The starting design was an antibody Fv set against a largely helical surface of its target, a DUF465 domain-containing protein. Every structure and effect described here was computed by a predictive model, and real binding may differ.

Target: MFPEFRDLITELKQSDAHFTRLFDKHNELDQRIKNMEANIEIATQEEVETLKKEKLHLKDQIYSILKQKSA

Starting design: VH: EVQLQESGPGLVKPSQSLSLTCTVTGYSITSGYFLNWLRQLPGNKLEWMGYIGSGGSTYYNPSLKRRISITRDTSKNQFFLQLNSVTTEDTATYYCARLYYSGGFYFDYWGQGTSVTVSS VL: DIQMTQTTSSLSASLGDRVTISCRASQDIDDELNWYQQKPDGTVKLLIYYASKLQSGVPSRFSGSGSGTDYSLTISNLDQDDIATYFCQQADITPYTFGGGTKLEIK

A model of the two together, with the target as the first chain:
Amino acid sequence: MFPEFRDLITELKQSDAHFTRLFDKHNELDQRIKNMEANIEIATQEEVETLKKEKLHLKDQIYSILKQKSA
Amino acid sequence: EVQLQESGPGLVKPSQSLSLTCTVTGYSITSGYFLNWLRQLPGNKLEWMGYIGSGGSTYYNPSLKRRISITRDTSKNQFFLQLNSVTTEDTATYYCARLYYSGGFYFDYWGQGTSVTVSS
Amino acid sequence: DIQMTQTTSSLSASLGDRVTISCRASQDIDDELNWYQQKPDGTVKLLIYYASKLQSGVPSRFSGSGSGTDYSLTISNLDQDDIATYFCQQADITPYTFGGGTKLEIK
């Protein structure tokens, strides 16, 4: 996610607790959605779509932080 | 020298749409901040309405979903609120504000607020 | 949604006093708590962010404390300029939510 910000992501994950929680939440949702789509975790289509919207919102927050910090 | 200023009509009839403009000076609205609309309802009830991000994506308070639209004009450094199908319950002081990040999110600059009355 | 509660809706104190304004969240918000001052003319200013960090330009007689669900704003050496309504706000999860406010008068 955001390969152009790889070094900044590494730095913020070590120094910024809120950023780390956003990034970890995003990755947890990403894995959970993959498991649901692969039928490893049972879910309705509505449940999957709800998680996808939440994941997109977290991604937008992460991007905005990275853009602000990159000057 | 960052400054936000709301503008728009102060009186709107029920069932019509409320439209407000926030004019931003002192920085570009495409830089990595969220631009927000908030309102203060009677009884000191501050409510976050939603935001538009630096890339133009929007996120709205679920309490206002389907009635709210936030847009921007980057060439004028402005962003806009549209609230459809208003009722007297939408009577409030409306604020625009910038959401800044430093170890957490907070509203670091606010407009002065503009009073909107919804009345027949 | 996270509900923010300020149980004291108004308080009155004397110049030079020290007051504490309380705020409670309906769940742990991981110190993602901000404090704002609203003057009688309606203008709003950030005082404290991330529970305890003082915003630039805010006098050091303002301080924030707390963790988990319970947070406080302390104003020392009260000044006439402190007549305002004070709001807490959580920034942990959207939608962002505010307390009901505490109106401070100085007598």

Numbering runs sequentially along each chain. Binder residues are marked HC (heavy chain) or LC (light chain), and unmarked residues belong to the target. HC CDR1 lay along S64, K67 and Q68, HC CDR2 faced H57 and D60, and HC CDR3 reached from Q61 and I65 to D16 and H18. The LC touched H18, R21, H57 and Q61. Each variant was built on, and compared with, the best design so far, called the incumbent.

The first mutation was G to Y at HC position 32, where the glycine backbone hydrogen-bonded to S64. The result was a predicted regression from the incumbent. No reliable pose emerged, so the cause was uncertain, though a bulky ring may fit poorly where the backbone approaches the target so closely.

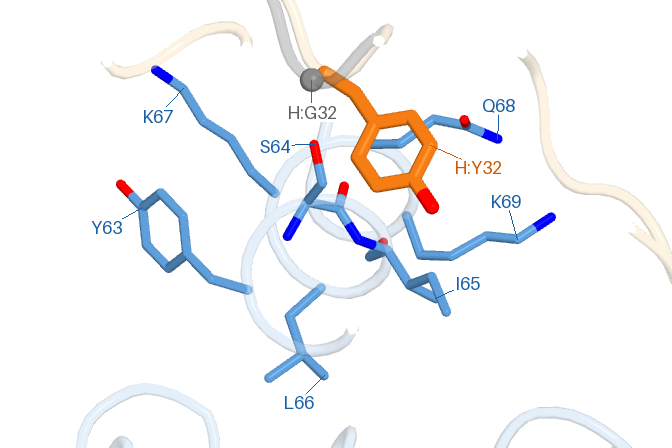
G to Y at HC position 32, overlaid on the earlier pose near S64 and K67, with the old side chain gray, the new one orange and target residues blue. In every panel, a dashed line is a polar contact in that particular model; only those that persist from model to model count as bonds in the text.

Next came Y to N at HC position 33, whose ring rested against Q68. Modeling suggested that this loosened binding. The variant could not be placed with confidence, but the small amide plausibly lacked the ring's broad packing surface.

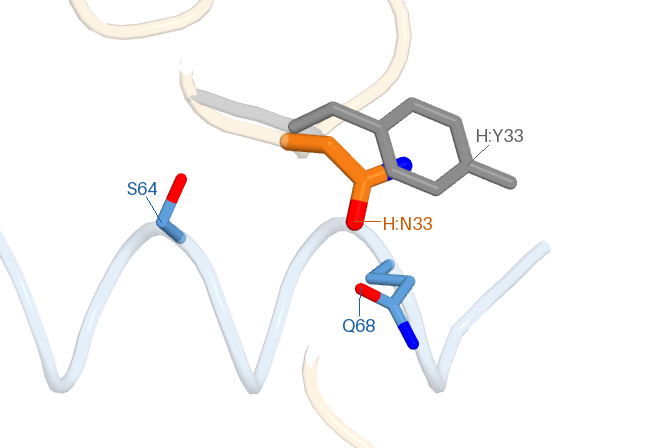
Y to N at HC position 33, overlaid on the earlier pose near S64 and Q68.

The mutation E to N at LC position 32 replaced a glutamate that packed against H18, hydrogen-bonded to it and formed a salt bridge with R21. Affinity was estimated to be far higher than the incumbent's, and the mutation was carried forward. The asparagine kept only the hydrogen bond to H18. Elsewhere, HC Y59 gained packing and a hydrogen bond with D60, while HC Y100 left Q68. Losing a salt bridge does not explain such a gain, but the neutral amide may have let the Fv settle more favorably.

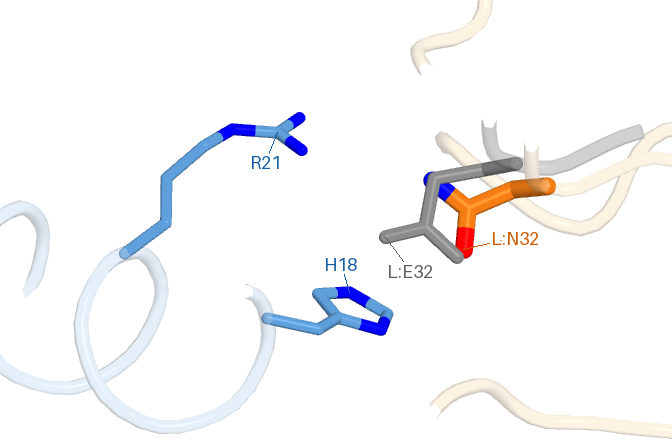
E to N at LC position 32, beside H18 and R21.

Y to S at HC position 101 shortened a side chain that packed against D16, H18 and I65 and hydrogen-bonded to D16 and the F19 backbone. This was a predicted step down from the incumbent. Only the residue's backbone hydrogen bond to Q68 survived, and LC N32 lost H18. HC F105 picked up H18 and L22, apparently without making up for the missing ring and hydroxyl.

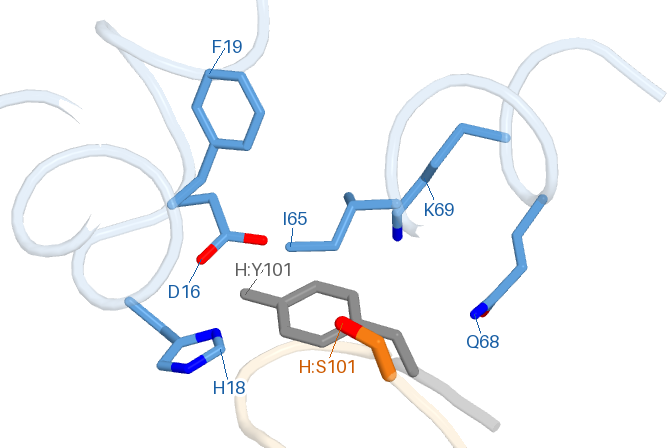
Y to S at HC position 101, among D16, H18, F19 and I65.

F to Y at HC position 105 added a hydroxyl to a ring packed against Q61 and I65. The model suggested much looser binding and gave no dependable pose. One possible reason is that burying a hydroxyl without a hydrogen-bonding partner is costly.

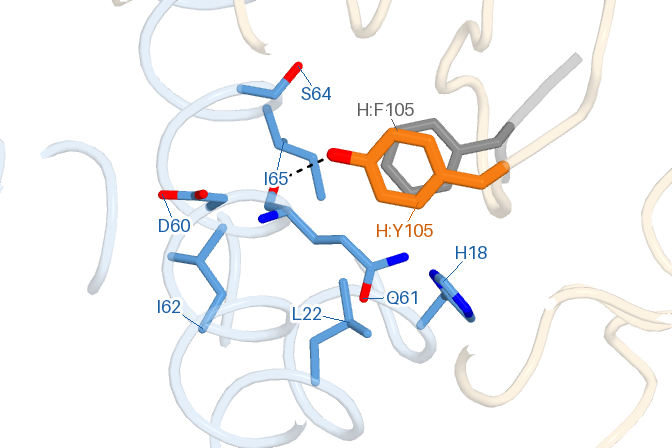
F to Y at HC position 105, near Q61 and I65.

Another variant combined G to N at HC position 103, which grazed D16 and H18, with F to H at HC position 105, the ring against Q61 and I65. Its estimated affinity fell far below the incumbent's, and its pose was uncertain. Neither mutation could be blamed alone, although both replacements tried for HC F105 were more polar.

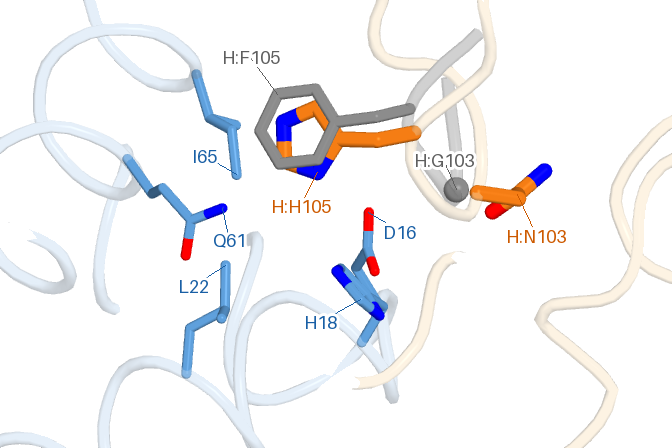
G to N at HC position 103 and F to H at HC position 105, near D16, H18, Q61 and I65.

Y to W at HC position 59 was paired with Y to L at HC position 101. The former tyrosine touched H57 and D60, and the latter spanned D16, H18, F19, I65 and Q68. The pair was a large predicted regression. The tryptophan packed against K53, L56 and H57, and the leucine against Q61, S64 and I65. New hydrogen bonds appeared elsewhere, but both tyrosines' were gone, as were those of HC G32 and LC N32, suggesting that fresh packing could not replace the polar anchors.

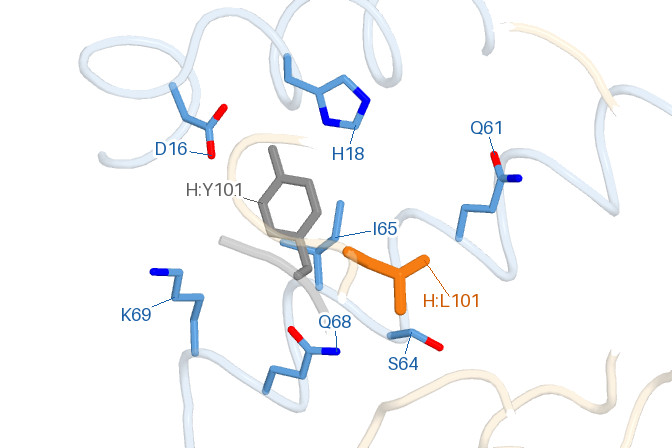
Y to L at HC position 101, near D16, H18, Q61, S64 and I65.

The same tyrosines, hydrogen-bonded to D60 and D16 respectively, were then changed by Y to V at HC position 59 and Y to H at HC position 101. Binding was modeled as much looser than the incumbent's. Without a trustworthy pose the effects could not be separated, though neither replacement has tyrosine's reach.

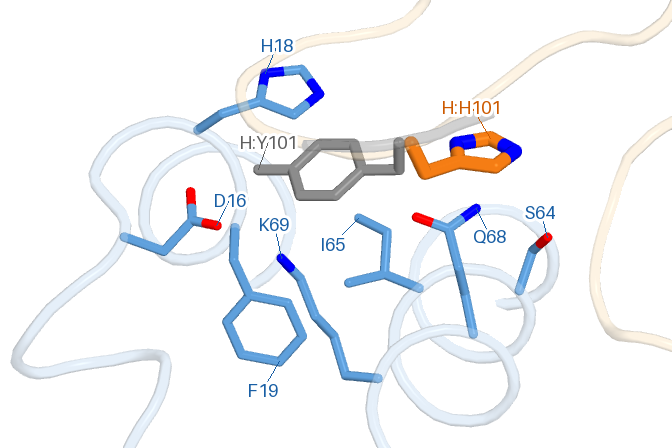
Y to H at HC position 101, near D16, H18, F19 and I65.

G to W at HC position 55, which had no steady target contact, came with S to Y at HC position 57, which hydrogen-bonded to D60. Affinity was estimated to be higher, and this variant became the incumbent, keeping LC N32. The tryptophan packed against F2, K59, D60 and Y63, while the tyrosine traded the serine's hydrogen bond for packing on L56. Covering this additional, partly hydrophobic surface probably helped, although neither mutation was tested alone.

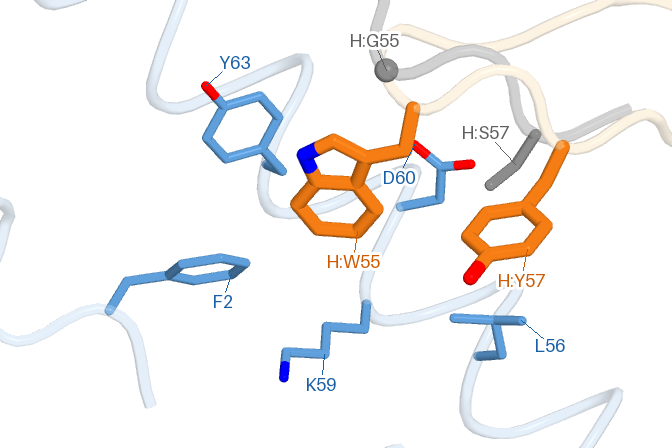
G to W at HC position 55 and S to Y at HC position 57, with F2, L56, K59, D60 and Y63.

G to A at HC position 53, in slight contact with D60, was combined with D to E at LC position 92, salt-bridged to R21. The prediction was a steep decline from the incumbent. The alanine made no steady contact, while the glutamate kept the salt bridge and added a hydrogen bond to H18. Further contacts formed elsewhere, so the contacts did not explain the decline.

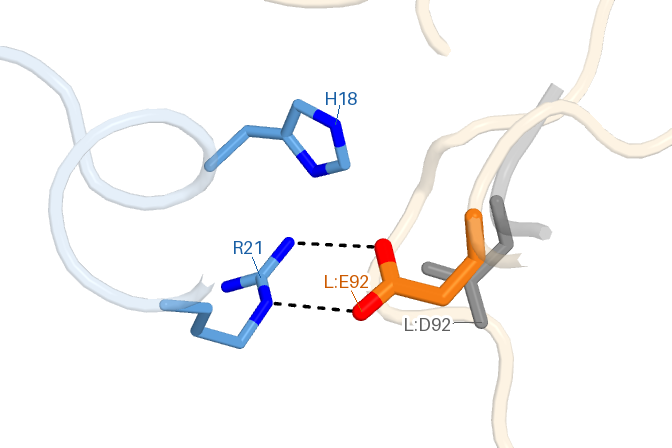
D to E at LC position 92, beside H18 and R21.

Y to L at HC position 59 replaced the ring that packed against H57 and D60 and hydrogen-bonded to D60. The modeled complex suggested greatly loosened binding. Leucine touched only H57, and despite some new packing elsewhere, HC G32, LC N32 and LC T94 lost their contacts. This lone mutation implied that the tyrosine's link to D60 helped seat the wider interface.

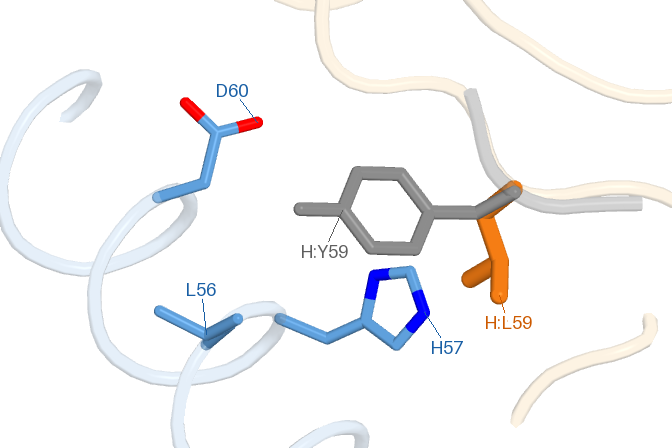
Y to L at HC position 59, near L56, H57 and D60.

Y to V at LC position 96 altered a residue that only brushed Q61 in the incumbent. Estimated affinity was far lower. Valine made no steady target contact, and HC F105 gained packing on H18. These small changes hardly accounted for the result; the tyrosine may instead have supported neighboring loops where HC and LC meet.

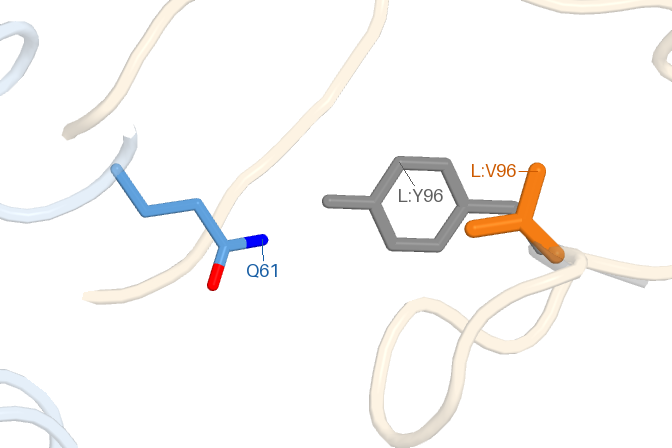
Y to V at LC position 96, near Q61.

S to N at HC position 54, which packed against Y63, accompanied Y to E at HC position 101, the ring against D16, H18 and I65. Together they marked a large predicted regression. The asparagine kept Y63 and added hydrogen bonds to D60. The glutamate hydrogen-bonded to H18 and formed a salt bridge with K69, but brought negative charge close to D16. That repulsion and the lost ring may have outweighed the gains, though the pairing left this unresolved.

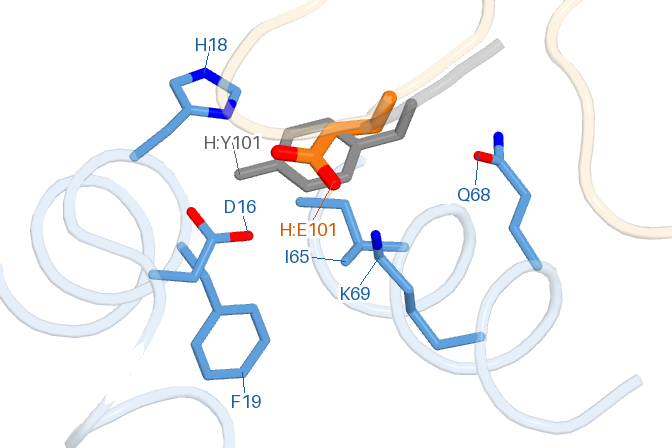
Y to E at HC position 101, near D16, H18, I65 and K69.

Y to H at HC position 59, the partner of H57 and D60, was tried with S to Q at HC position 102, which skimmed K69. Modeling pointed to much looser binding. The glutamine hydrogen-bonded to K69, but the histidine packed only against H57, and HC Y51 lost a hydrogen bond to Q61. The missing link to D60 echoed the leucine variant, although the glutamine may also have contributed.

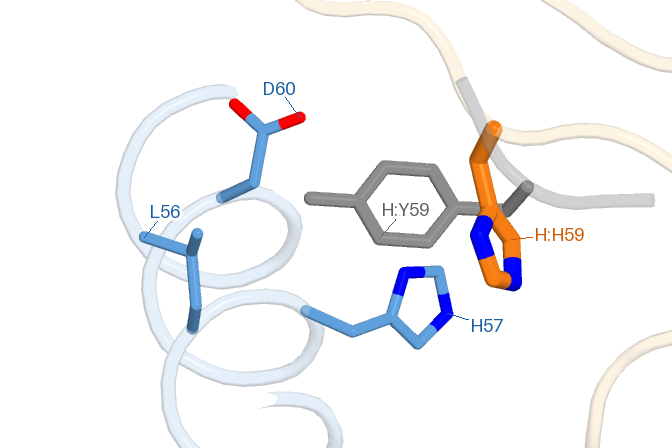
Y to H at HC position 59, near L56, H57 and D60.

G to L at HC position 32 placed an aliphatic side chain where the backbone hydrogen-bonded to S64. Affinity was estimated to be lower than the incumbent's. That bond persisted and the leucine added packing on K67, so the contacts offered no explanation. Since tyrosine had also fared worse here, the loop may depend on glycine's flexibility or small size.

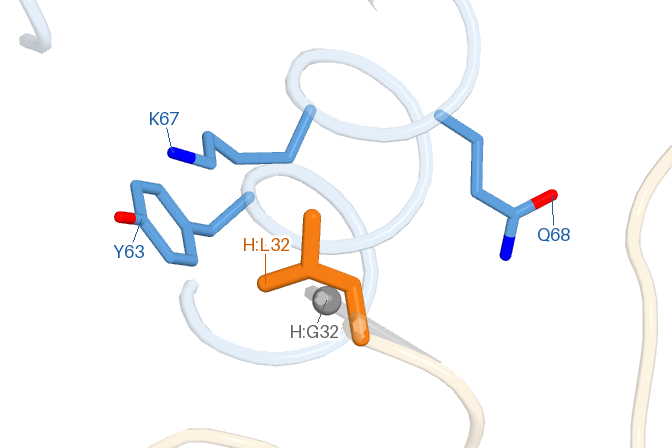
G to L at HC position 32, near Y63, K67 and Q68.

Y to H at HC position 51 changed a residue that packed against H57 and hydrogen-bonded to H57 and Q61. The prediction showed essentially no change, and the incumbent stayed. Histidine kept only the hydrogen bond to H57, but HC F34 gained packing on H57, and HC T58 and HC Y59 reached K53, perhaps offsetting the losses.

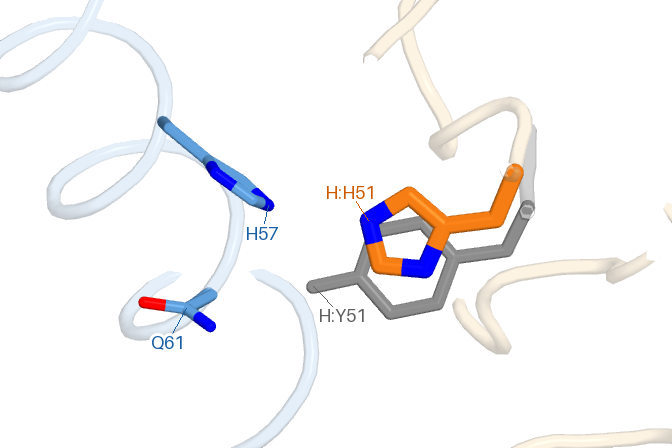
Y to H at HC position 51, beside H57 and Q61.

The best design overall carried E to N at LC position 32, G to W at HC position 55 and S to Y at HC position 57. It had a confidently modeled interface and was predicted to bind far better than the start.

Final design: VH: EVQLQESGPGLVKPSQSLSLTCTVTGYSITSGYFLNWLRQLPGNKLEWMGYIGSWGYTYYNPSLKRRISITRDTSKNQFFLQLNSVTTEDTATYYCARLYYSGGFYFDYWGQGTSVTVSS VL: DIQMTQTTSSLSASLGDRVTISCRASQDIDDNLNWYQQKPDGTVKLLIYYASKLQSGVPSRFSGSGSGTDYSLTISNLDQDDIATYFCQQADITPYTFGGGTKLEIK

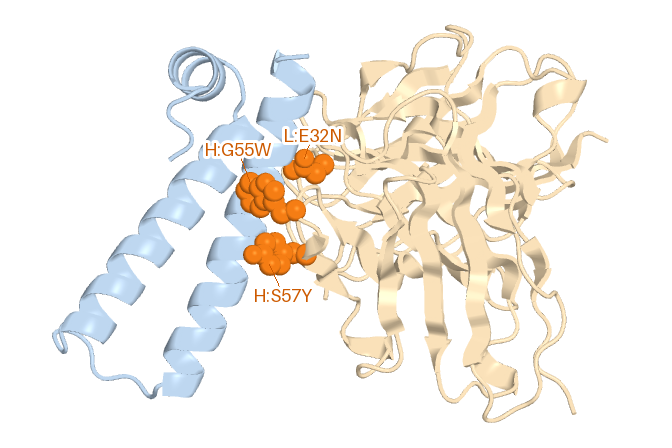
The whole final complex, with the target pale blue, the binder pale orange and side chains that differ from the start as orange spheres.

For this target, the predictions favored an interface carried by aromatic residues. Tyrosine suited HC position 101, between D16, H18 and I65, and HC position 59, against H57 and D60, probably because it both packs and hydrogen-bonds at long reach. Phenylalanine suited HC position 105 against Q61 and I65, and tyrosine HC position 33 against Q68. Together, HC W55 and HC Y57 extended coverage to F2, L56, K59 and Y63. Near H18, neutral asparagine was preferred to glutamate at LC position 32, while LC D30 and LC D92 paired with R21. HC position 51 tolerated histidine.

The predictions disfavored bulk at HC position 32, more polar rings at HC position 105, shrinking LC Y96 and every tested replacement of HC Y59 or HC Y101, even when new contacts appeared in exchange.